The target is a bacterial protein annotated as calpastatin.

Target sequence: MGEFLTSDGADPFDLRRFVDAQERVYSSVLSELRDGRKRSHWIWFIFPQLKALGRSPTAIRYGIASLAEASAYLDHDVLGPRLRECAQLVAGIEGSSADEIFGWPDNLKVRSSMTLFARATADNADFRAVLDRFYDGAEDALTVEQLAR

Starting minibinder: SIEELEERKEALEEIHAELQKIRQALQRVAKRPRARRARANGDDAEEFDEILKPLRAEIDALGDKIAKLDEAIFMIGEKIVREEEESSDEEESQ

Predicted structure:
């Protein structure tokens, strides 16, 4: 059980579930974001939101339980860079609204996700840029309410 | 079969795309009365909100159906991947 004694081998939040889910689709995610239109079904594990907001089995499976988990996600060697890359691509999309890019309800999940991760780190410019660009700088009230509990 | 799962996934994706288009169109209709309400004074604004309430309920109901389709389509895709992996493993084991 060496994995419980060091952060190098430990995965206390089971972040592996995100790595596994992204493995087959990440190149498609980048292609769709570069095109400015989501075409396939990856929102839950590319832009994760708080678990408490999820109502489906998939939303719960890929829900983030806490700011501690969100911080660990950002510190993860694969997941953190991927989330920042996706946020940067989104912030650069021109000529479309969030509803046109992501559809319903995924446009709301992006706002929830960017709110969560903006609060999980002081280095949050990538996430706030998405909020500024597509949501008038307004955080997701449901996420803020859940984090205040 | 994998073929049957793929046919079901494609059919659900077509329905999903059509429901998104319908919902977006209804949202545009609902926004026009909001712009008029912003120009109207107090009592007229409340009357417009009550007239639009059934339309907003329909938009919400479509959103719920779209979310359920998202989940169903994803789960079918996951099942296809699992069945493809199982078939490859069985062939290699022979």
């Amino acid at each position: 059980m060496g994995e419980f004694l060091t952060s190098d081998g430990a995965d206390p939040f089971d972040l592996r579930r995100f790595v596994d889910a992204q493995e087959r689709v990440y190149s498609s995610v980048l292609s769709e974001l570069r095109d400015g239109r989501k075409r396939s079904h990856w929102i839950w594990f590319i832009f994760p939101q708080l678990k408490a907001l999820g109502r489906s089995p998939t939303a719960i499976r890929y829900g983030i339980a806490s700011l501690a988990e969100a911080s660990a996600y950002l510190d993860h060697d694969v997941l953190g860079p991927r989330l920042r890359e996706c946020a940067q691509l989104v912030a650069g999309i021109e000529g479309s609204s969030a509803d046109e890019i992501f559809g319903w309800p995924d446009n709301l999940k992006v706002r929830s996700s960017m709110t969560l991760f903006a609060r999980a780190t002081a280095d949050n410019a990538d996430f706030r840029a998405v909020l500024d660009r597509f949501y008038d700088g307004a955080e997701d009230a449901l996420t803020v309410e859940q984090l205040a509990r | 079969s994998i073929e049957e799962l793929e046919e079901r996934k494609e059919a659900l994706e077509e329905i999903h795309a059509e429901l998104q288009k319908i919902r977006q169109a209804l949202q545009r209709v609902a926004k026009r009365p909001r712009a008029r309400r912003a120009r109207a004074n107090g009592d007229d604004a409340e009357e417009f909100d009550e007239i639009l309430k059934p339309l907003r309920a329909e938009i919400d109901a479509l959103g719920d159906k779209i979310a359920k389709l998202d989940e169903a389509i994803f789960m079918i895709g996951e099942k296809i991947v699992r069945e493809e992996e199982e078939s490859s493993d069985e062939e290699e084991s022979q």

All structures and binding effects described here are computed predictions, and none has been measured in a laboratory.

## Positions 13 and 73

The first variant swaps E to K at position 13 and I to K at position 73, and it would seem to leave predicted affinity far lower. In the starting design, our reference, I73 on the binder's second helix rests against the target's H41, while E13 on the first helix grazes the same residue. The variant has no reliable placement on the target. Two positive charges may be a poor match for this histidine, though their effects can't be separated.

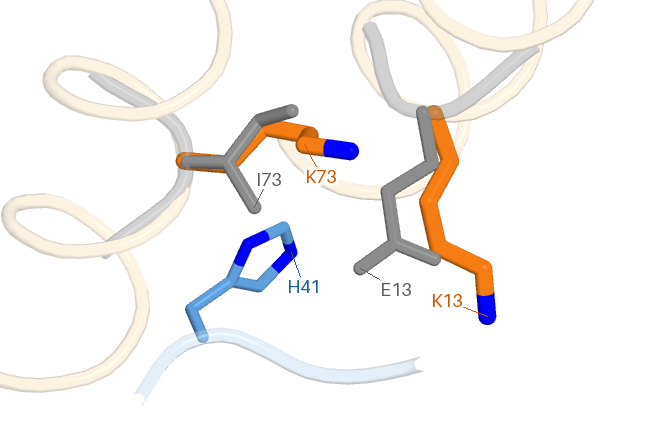
E to K at position 13 and I to K at position 73 beside the target's H41, with old side chains gray, new ones orange and target residues blue. Here and below, any dashes link polar atoms that lie close in one sampled model; the discussion ignores those that don't recur across predictions.

## Positions 73 and 74

With I to M at position 73 and F to Q at position 74, predicted binding deteriorates sharply against the reference, and no convincing complex forms. The binder's F74 normally nestles against the target's W44, F45 and T58. Polar glutamine is probably a poor substitute for a ring on this largely aromatic patch, but the methionine could contribute too.

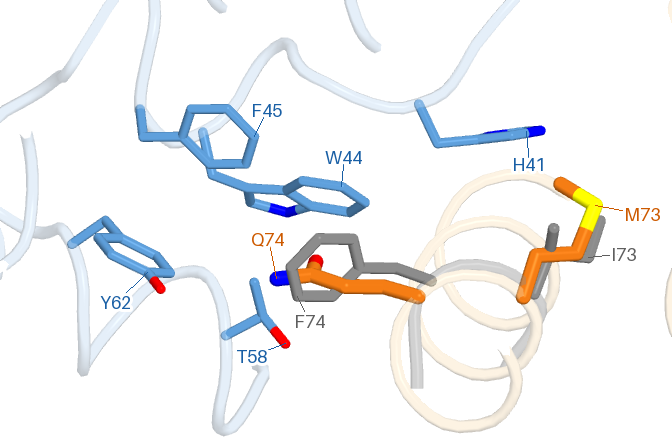
I to M at position 73 and F to Q at position 74, overlaid on the earlier pose with target residues H41, W44, F45, T58 and Y62.

## Position 73

Once I to L at position 73 is introduced, the binder is predicted to be neither tighter nor weaker. Leucine leans on the target's H41 just as isoleucine does, which suggests that either nonpolar shape will serve. Nearby, the binder's E13 settles against H41 and its D70 loses a hydrogen bond to it. The reference stays as it is.

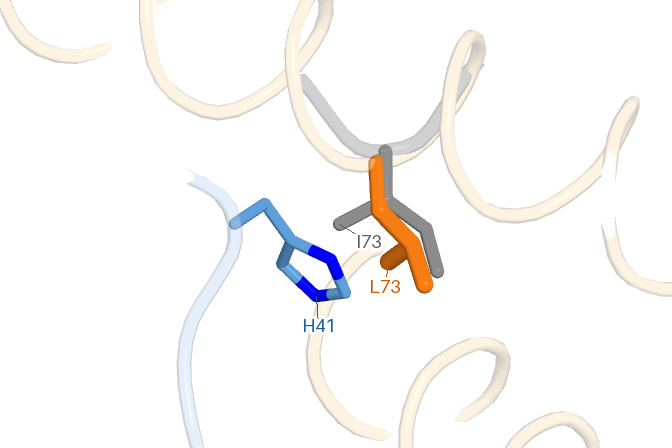
I to L at position 73, next to the target's H41.

## Positions 13 and 23

A binder with E to M at position 13 and R to K at position 23 is a far weaker predicted hit than the reference. Its R23 originally lies against the target's W104, and E13 only brushes H41. The variant's position on the target is uncertain. Lysine keeps the charge but lacks arginine's flat guanidinium group, which may suit tryptophan better, although neither swap is tested alone.

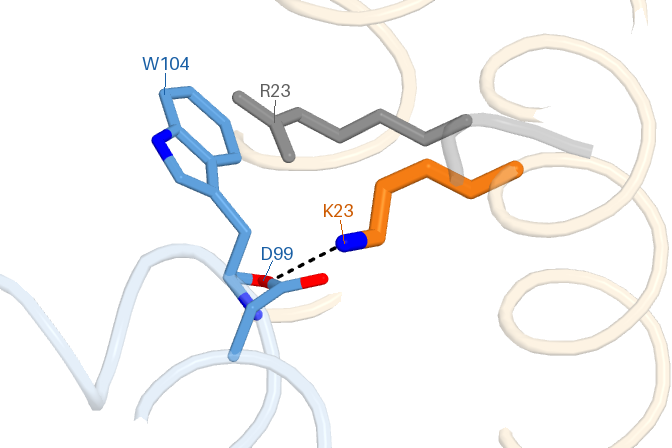
R to K at position 23, with the target's D99 and W104.

## Position 70

When D to N at position 70 is modeled, the complex is about as stable as before, so the swap is not kept. The binder's D70 hydrogen bonds to the target's H41 and touches W44, but also sits near the negatively charged D106. Asparagine keeps the W44 contact and removes the like-charge pairing while losing the hydrogen bond. The benefit and cost may cancel.

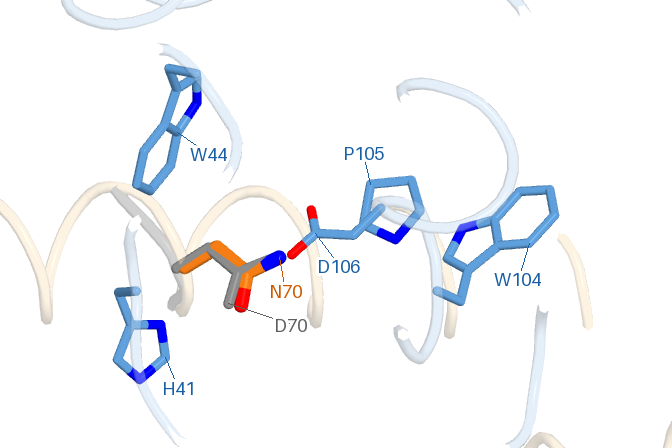
D to N at position 70, among target residues H41, W44, W104, P105 and D106.

## Positions 74 and 78

Swapping F to N at position 74 and E to R at position 78 appears to leave predicted affinity much lower, with no trustworthy binding arrangement. Asparagine takes away the ring that meets the target's W44, F45 and T58. Arginine puts a positive charge where the binder's E78 skims the target's R61. Lost packing and charge repulsion are both plausible causes.

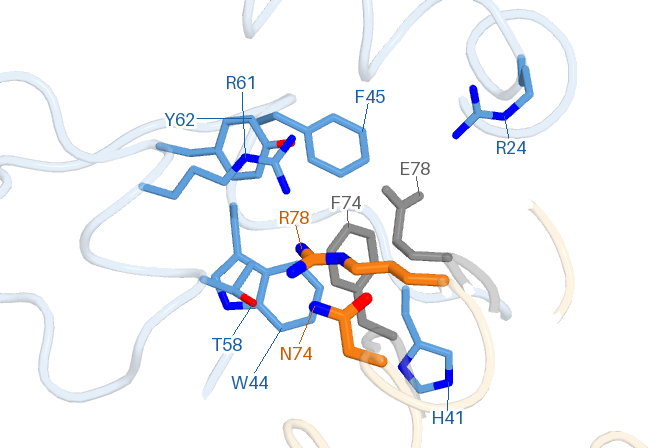
F to N at position 74 and E to R at position 78, overlaid on the earlier pose near target residues including W44, F45, T58 and R61.

## Position 71

With H replacing E at position 71, predicted binding falls far below the reference. The binder's E71 lies against the target's T58 and hydrogen bonds to S56, the T58 side chain and the T58 backbone. With histidine, the binder finds no dependable pose. A carboxylate can accept hydrogen bonds from several directions, and a histidine ring probably can't reproduce that arrangement.

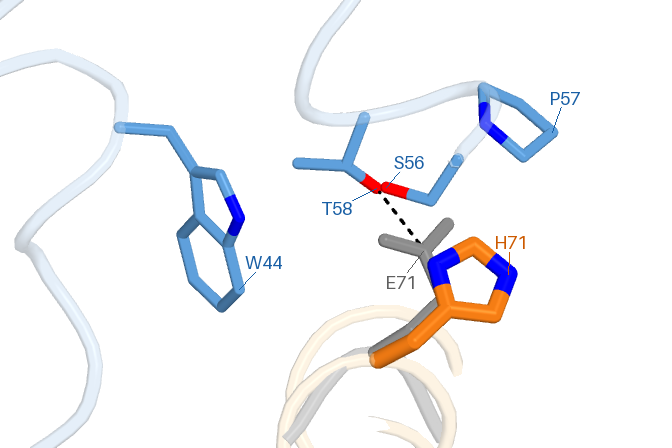
E to H at position 71, facing the target's W44, S56, P57 and T58.

## Positions 20 and 71

Once Q to M at position 20 and E to D at position 71 are introduced, the binder is predicted to be much weaker. Its Q20 contacts the target's G103 and hydrogen bonds to the backbone of W104, whereas methionine hardly reaches either. Aspartate keeps the hydrogen bonds to T58 but no longer packs against it, and touches S56 without bonding. Glutamate's extra length may matter, though both sites lose contacts at once.

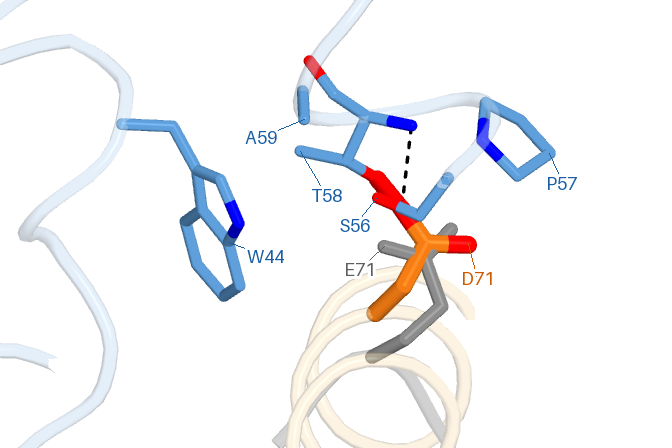
E to D at position 71, with the target's W44, S56, P57, T58 and A59.

## Position 74

The variant with F to V at position 74 is a far weaker hit than the reference in the predictions. Valine still touches the target's W44 but loses F45 and T58, and a new salt bridge from the binder's E84 to the target's R24 doesn't make up for it. This swap isolates position 74 and suggests that being hydrophobic isn't enough: the side chain needs to span the patch.

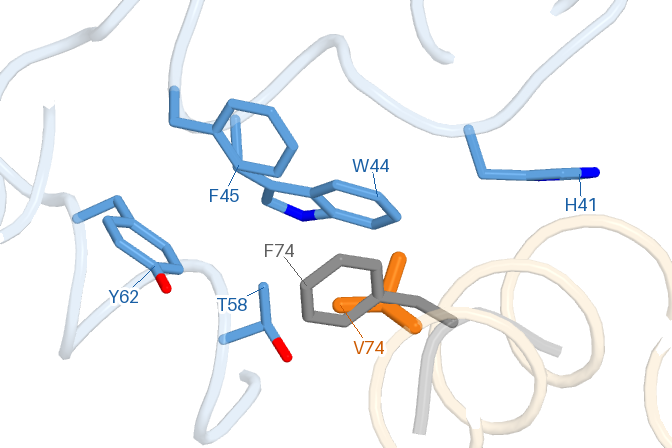
F to V at position 74, against target residues H41, W44, F45, T58 and Y62.

## Positions 20 and 71 again

When Q to W at position 20 and E to H at position 71 are modeled together, the complex is strongly destabilized and has no well-defined pose. The swaps remove the glutamine that bonds to the target's W104 backbone and the glutamate that bonds to S56 and T58. Histidine at 71 is already very damaging alone, so this variant says little about the tryptophan.

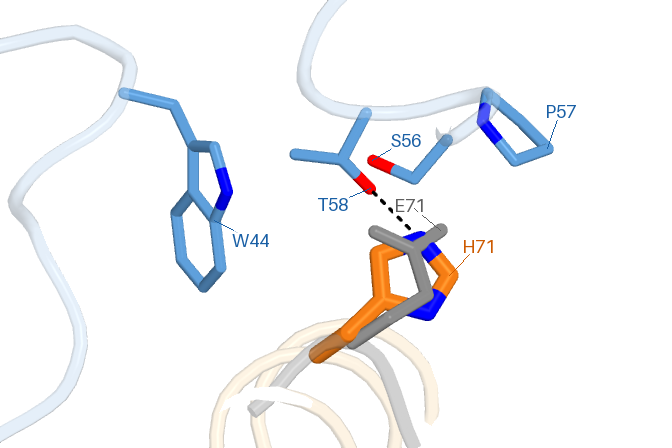
E to H at position 71, beside the target's W44, S56, P57 and T58.

## Positions 16 and 70

It would seem that H to Y at position 16 and D to S at position 70 leave predicted affinity higher. Tyrosine rests against the target's H41, as histidine did. Serine gives up the W44 contact but keeps the hydrogen bond to H41, with no negative charge next to the target's D106.

Asparagine at 70 removed the charge but lost the bond, so serine may get the best of both. The larger ring at 16 could also be responsible. Both swaps carry forward into the new reference.

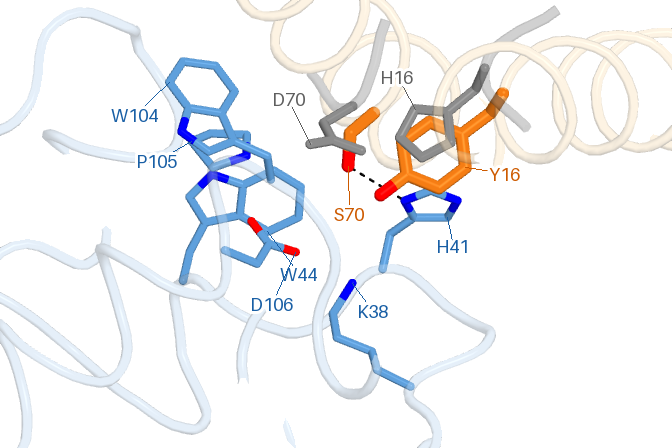
H to Y at position 16 and D to S at position 70, with target residues K38, H41, W44, W104, P105 and D106.

## Positions 16 and 71

With Y to W at position 16 and E to F at position 71, predicted binding deteriorates steeply versus the new reference, and the binder can't be placed with confidence. Tryptophan adds bulk where tyrosine meets the target's H41. Phenylalanine's ring can't make glutamate's hydrogen bonds to S56 and T58. Earlier results at 71 make that loss the likelier cause, without clearing the tryptophan.

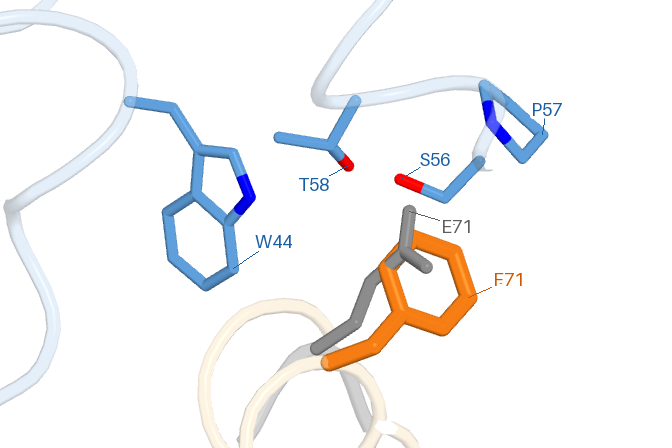
E to F at position 71, near the target's W44, S56, P57 and T58.

## Position 31

Once K to R at position 31 is introduced, the binder is expected to hold about as tightly as before. Neither side chain makes lasting contact with the target from this spot on the first helix. A salt bridge between the binder's E85 and the target's R24 disappears at no evident cost. The reference is unchanged.

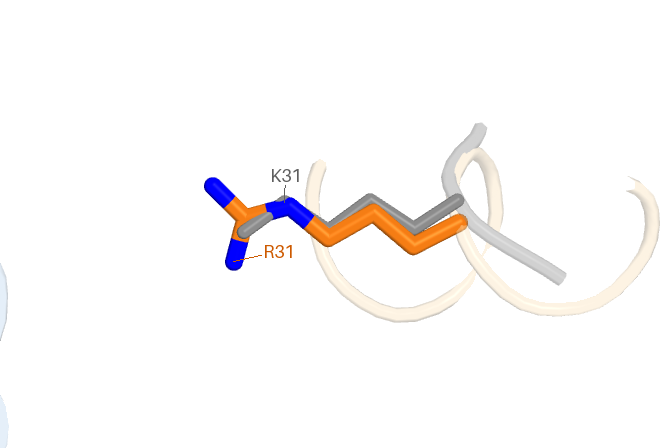
K to R at position 31, with no target residue close enough to draw.

## Positions 70 and 78

A binder with S to H at position 70 and E to D at position 78 is a weaker predicted hit than the reference. Histidine keeps serine's hydrogen bond to the target's H41, adds one to D106, and presses against H41, W44 and D106. Aspartate loses glutamate's faint contact with the target's R61.

Elsewhere, the binder's E13 loses a hydrogen bond to H41, and E84 replaces E85 as partner to the target's R24. The contacts don't clearly explain the drop, though histidine may crowd the site.

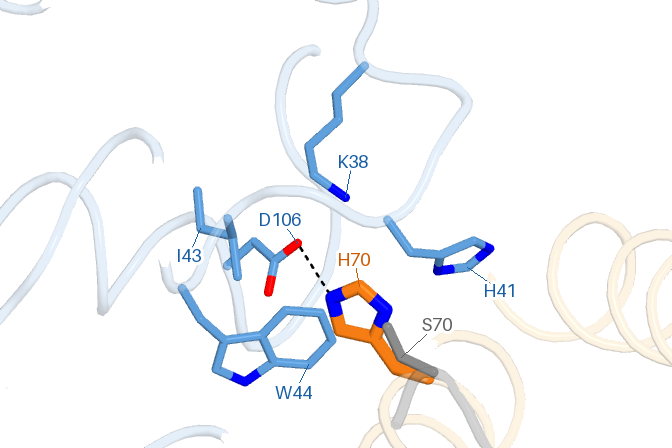
S to H at position 70, among target residues K38, H41, I43, W44 and D106.

## Position 75

When M to F at position 75 is modeled, the complex is essentially unaffected. Both side chains only graze the target's T58, so the ring probably has little surface to bury. The reference keeps its methionine.

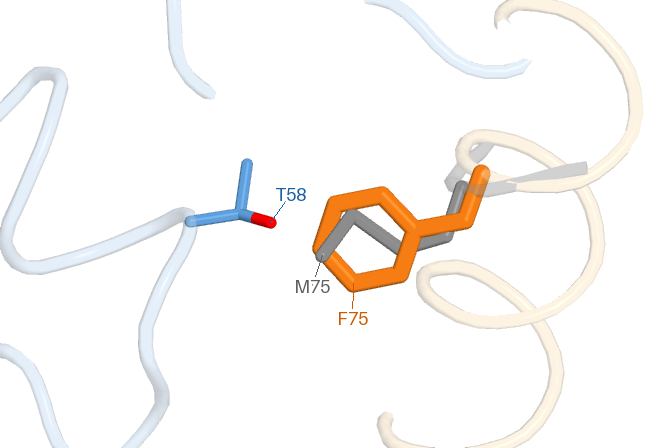
M to F at position 75, alongside the target's T58.

## Position 20

On its own, Q to W at position 20 would seem to leave predicted affinity higher. Tryptophan sacrifices glutamine's hydrogen bond to the target's W104 backbone, but keeps the G103 contact and spreads onto R37 and F102. The binder's D60 and D64 also gain hydrogen bonds to W104, with D60 packing against it, while the salt bridge from E85 to the target's R24 is lost.

A broad ring seems to cover this surface in a way methionine did not, and its earlier pairing with histidine at 71 likely hid the benefit. This variant becomes the reference.

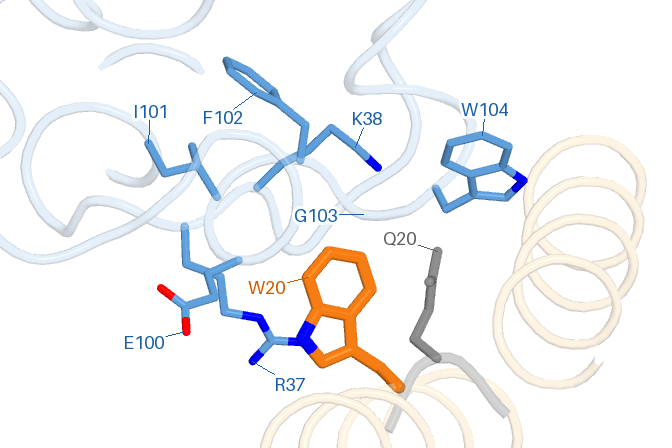
Q to W at position 20, with the target's R37, K38 and the stretch from E100 to W104.

## Position 60

With D to H at position 60, predicted binding holds steady versus the reference. Both residues lie against the target's W104 and hold it through a backbone hydrogen bond, which probably explains why the side chain matters little. The swap is not carried forward.

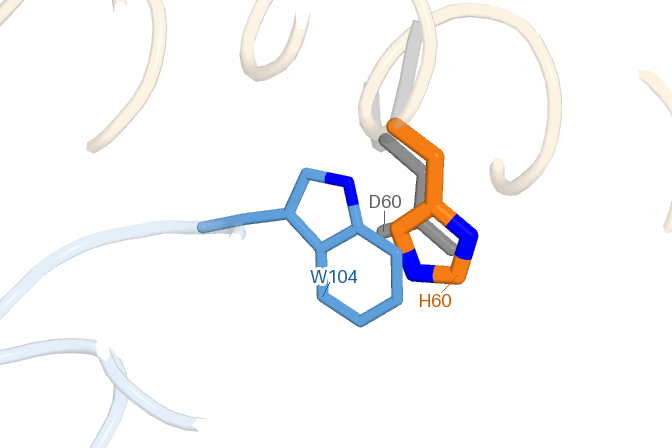
D to H at position 60, beside the target's W104.

## The resulting design

The best design carries H to Y at position 16, Q to W at position 20 and D to S at position 70. It has a confidently modeled interface and is predicted to bind far better than the start.

Final sequence: SIEELEERKEALEEIYAELWKIRQALQRVAKRPRARRARANGDDAEEFDEILKPLRAEIDALGDKIAKLSEAIFMIGEKIVREEEESSDEEESQ

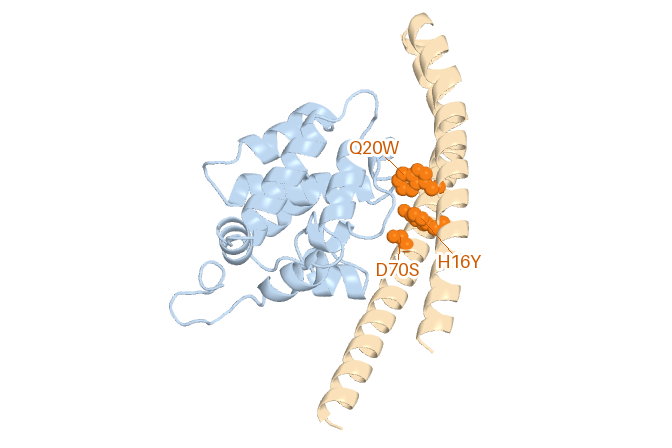
The whole final complex, with the target pale blue, the binder pale orange and side chains that differ from the start as orange spheres.

## What this target wants

On the binder's second helix, the predictions favor phenylalanine at 74, spanning the target's W44, F45, T58 and Y62, and glutamate at 71, hydrogen bonding to S56 and T58. Every variant that changes either one fares far worse, and single swaps confirm that both positions matter.

Around the target's H41, they favor isoleucine or leucine at binder position 73, plus tyrosine at 16 together with a small, neutral hydrogen-bonding serine at 70. On the other side of the interface, they favor tryptophan at 20, covering the target's R37, F102 and G103. The binder's R23 also meets the target's W104 and D99, though its role is never isolated.

Binder positions 31, 60 and 75 tolerate the swaps tried. The changes to avoid are a smaller side chain at 74, a ring at 71 and, less certainly, lysines beside the target's H41 or extra bulk at 70.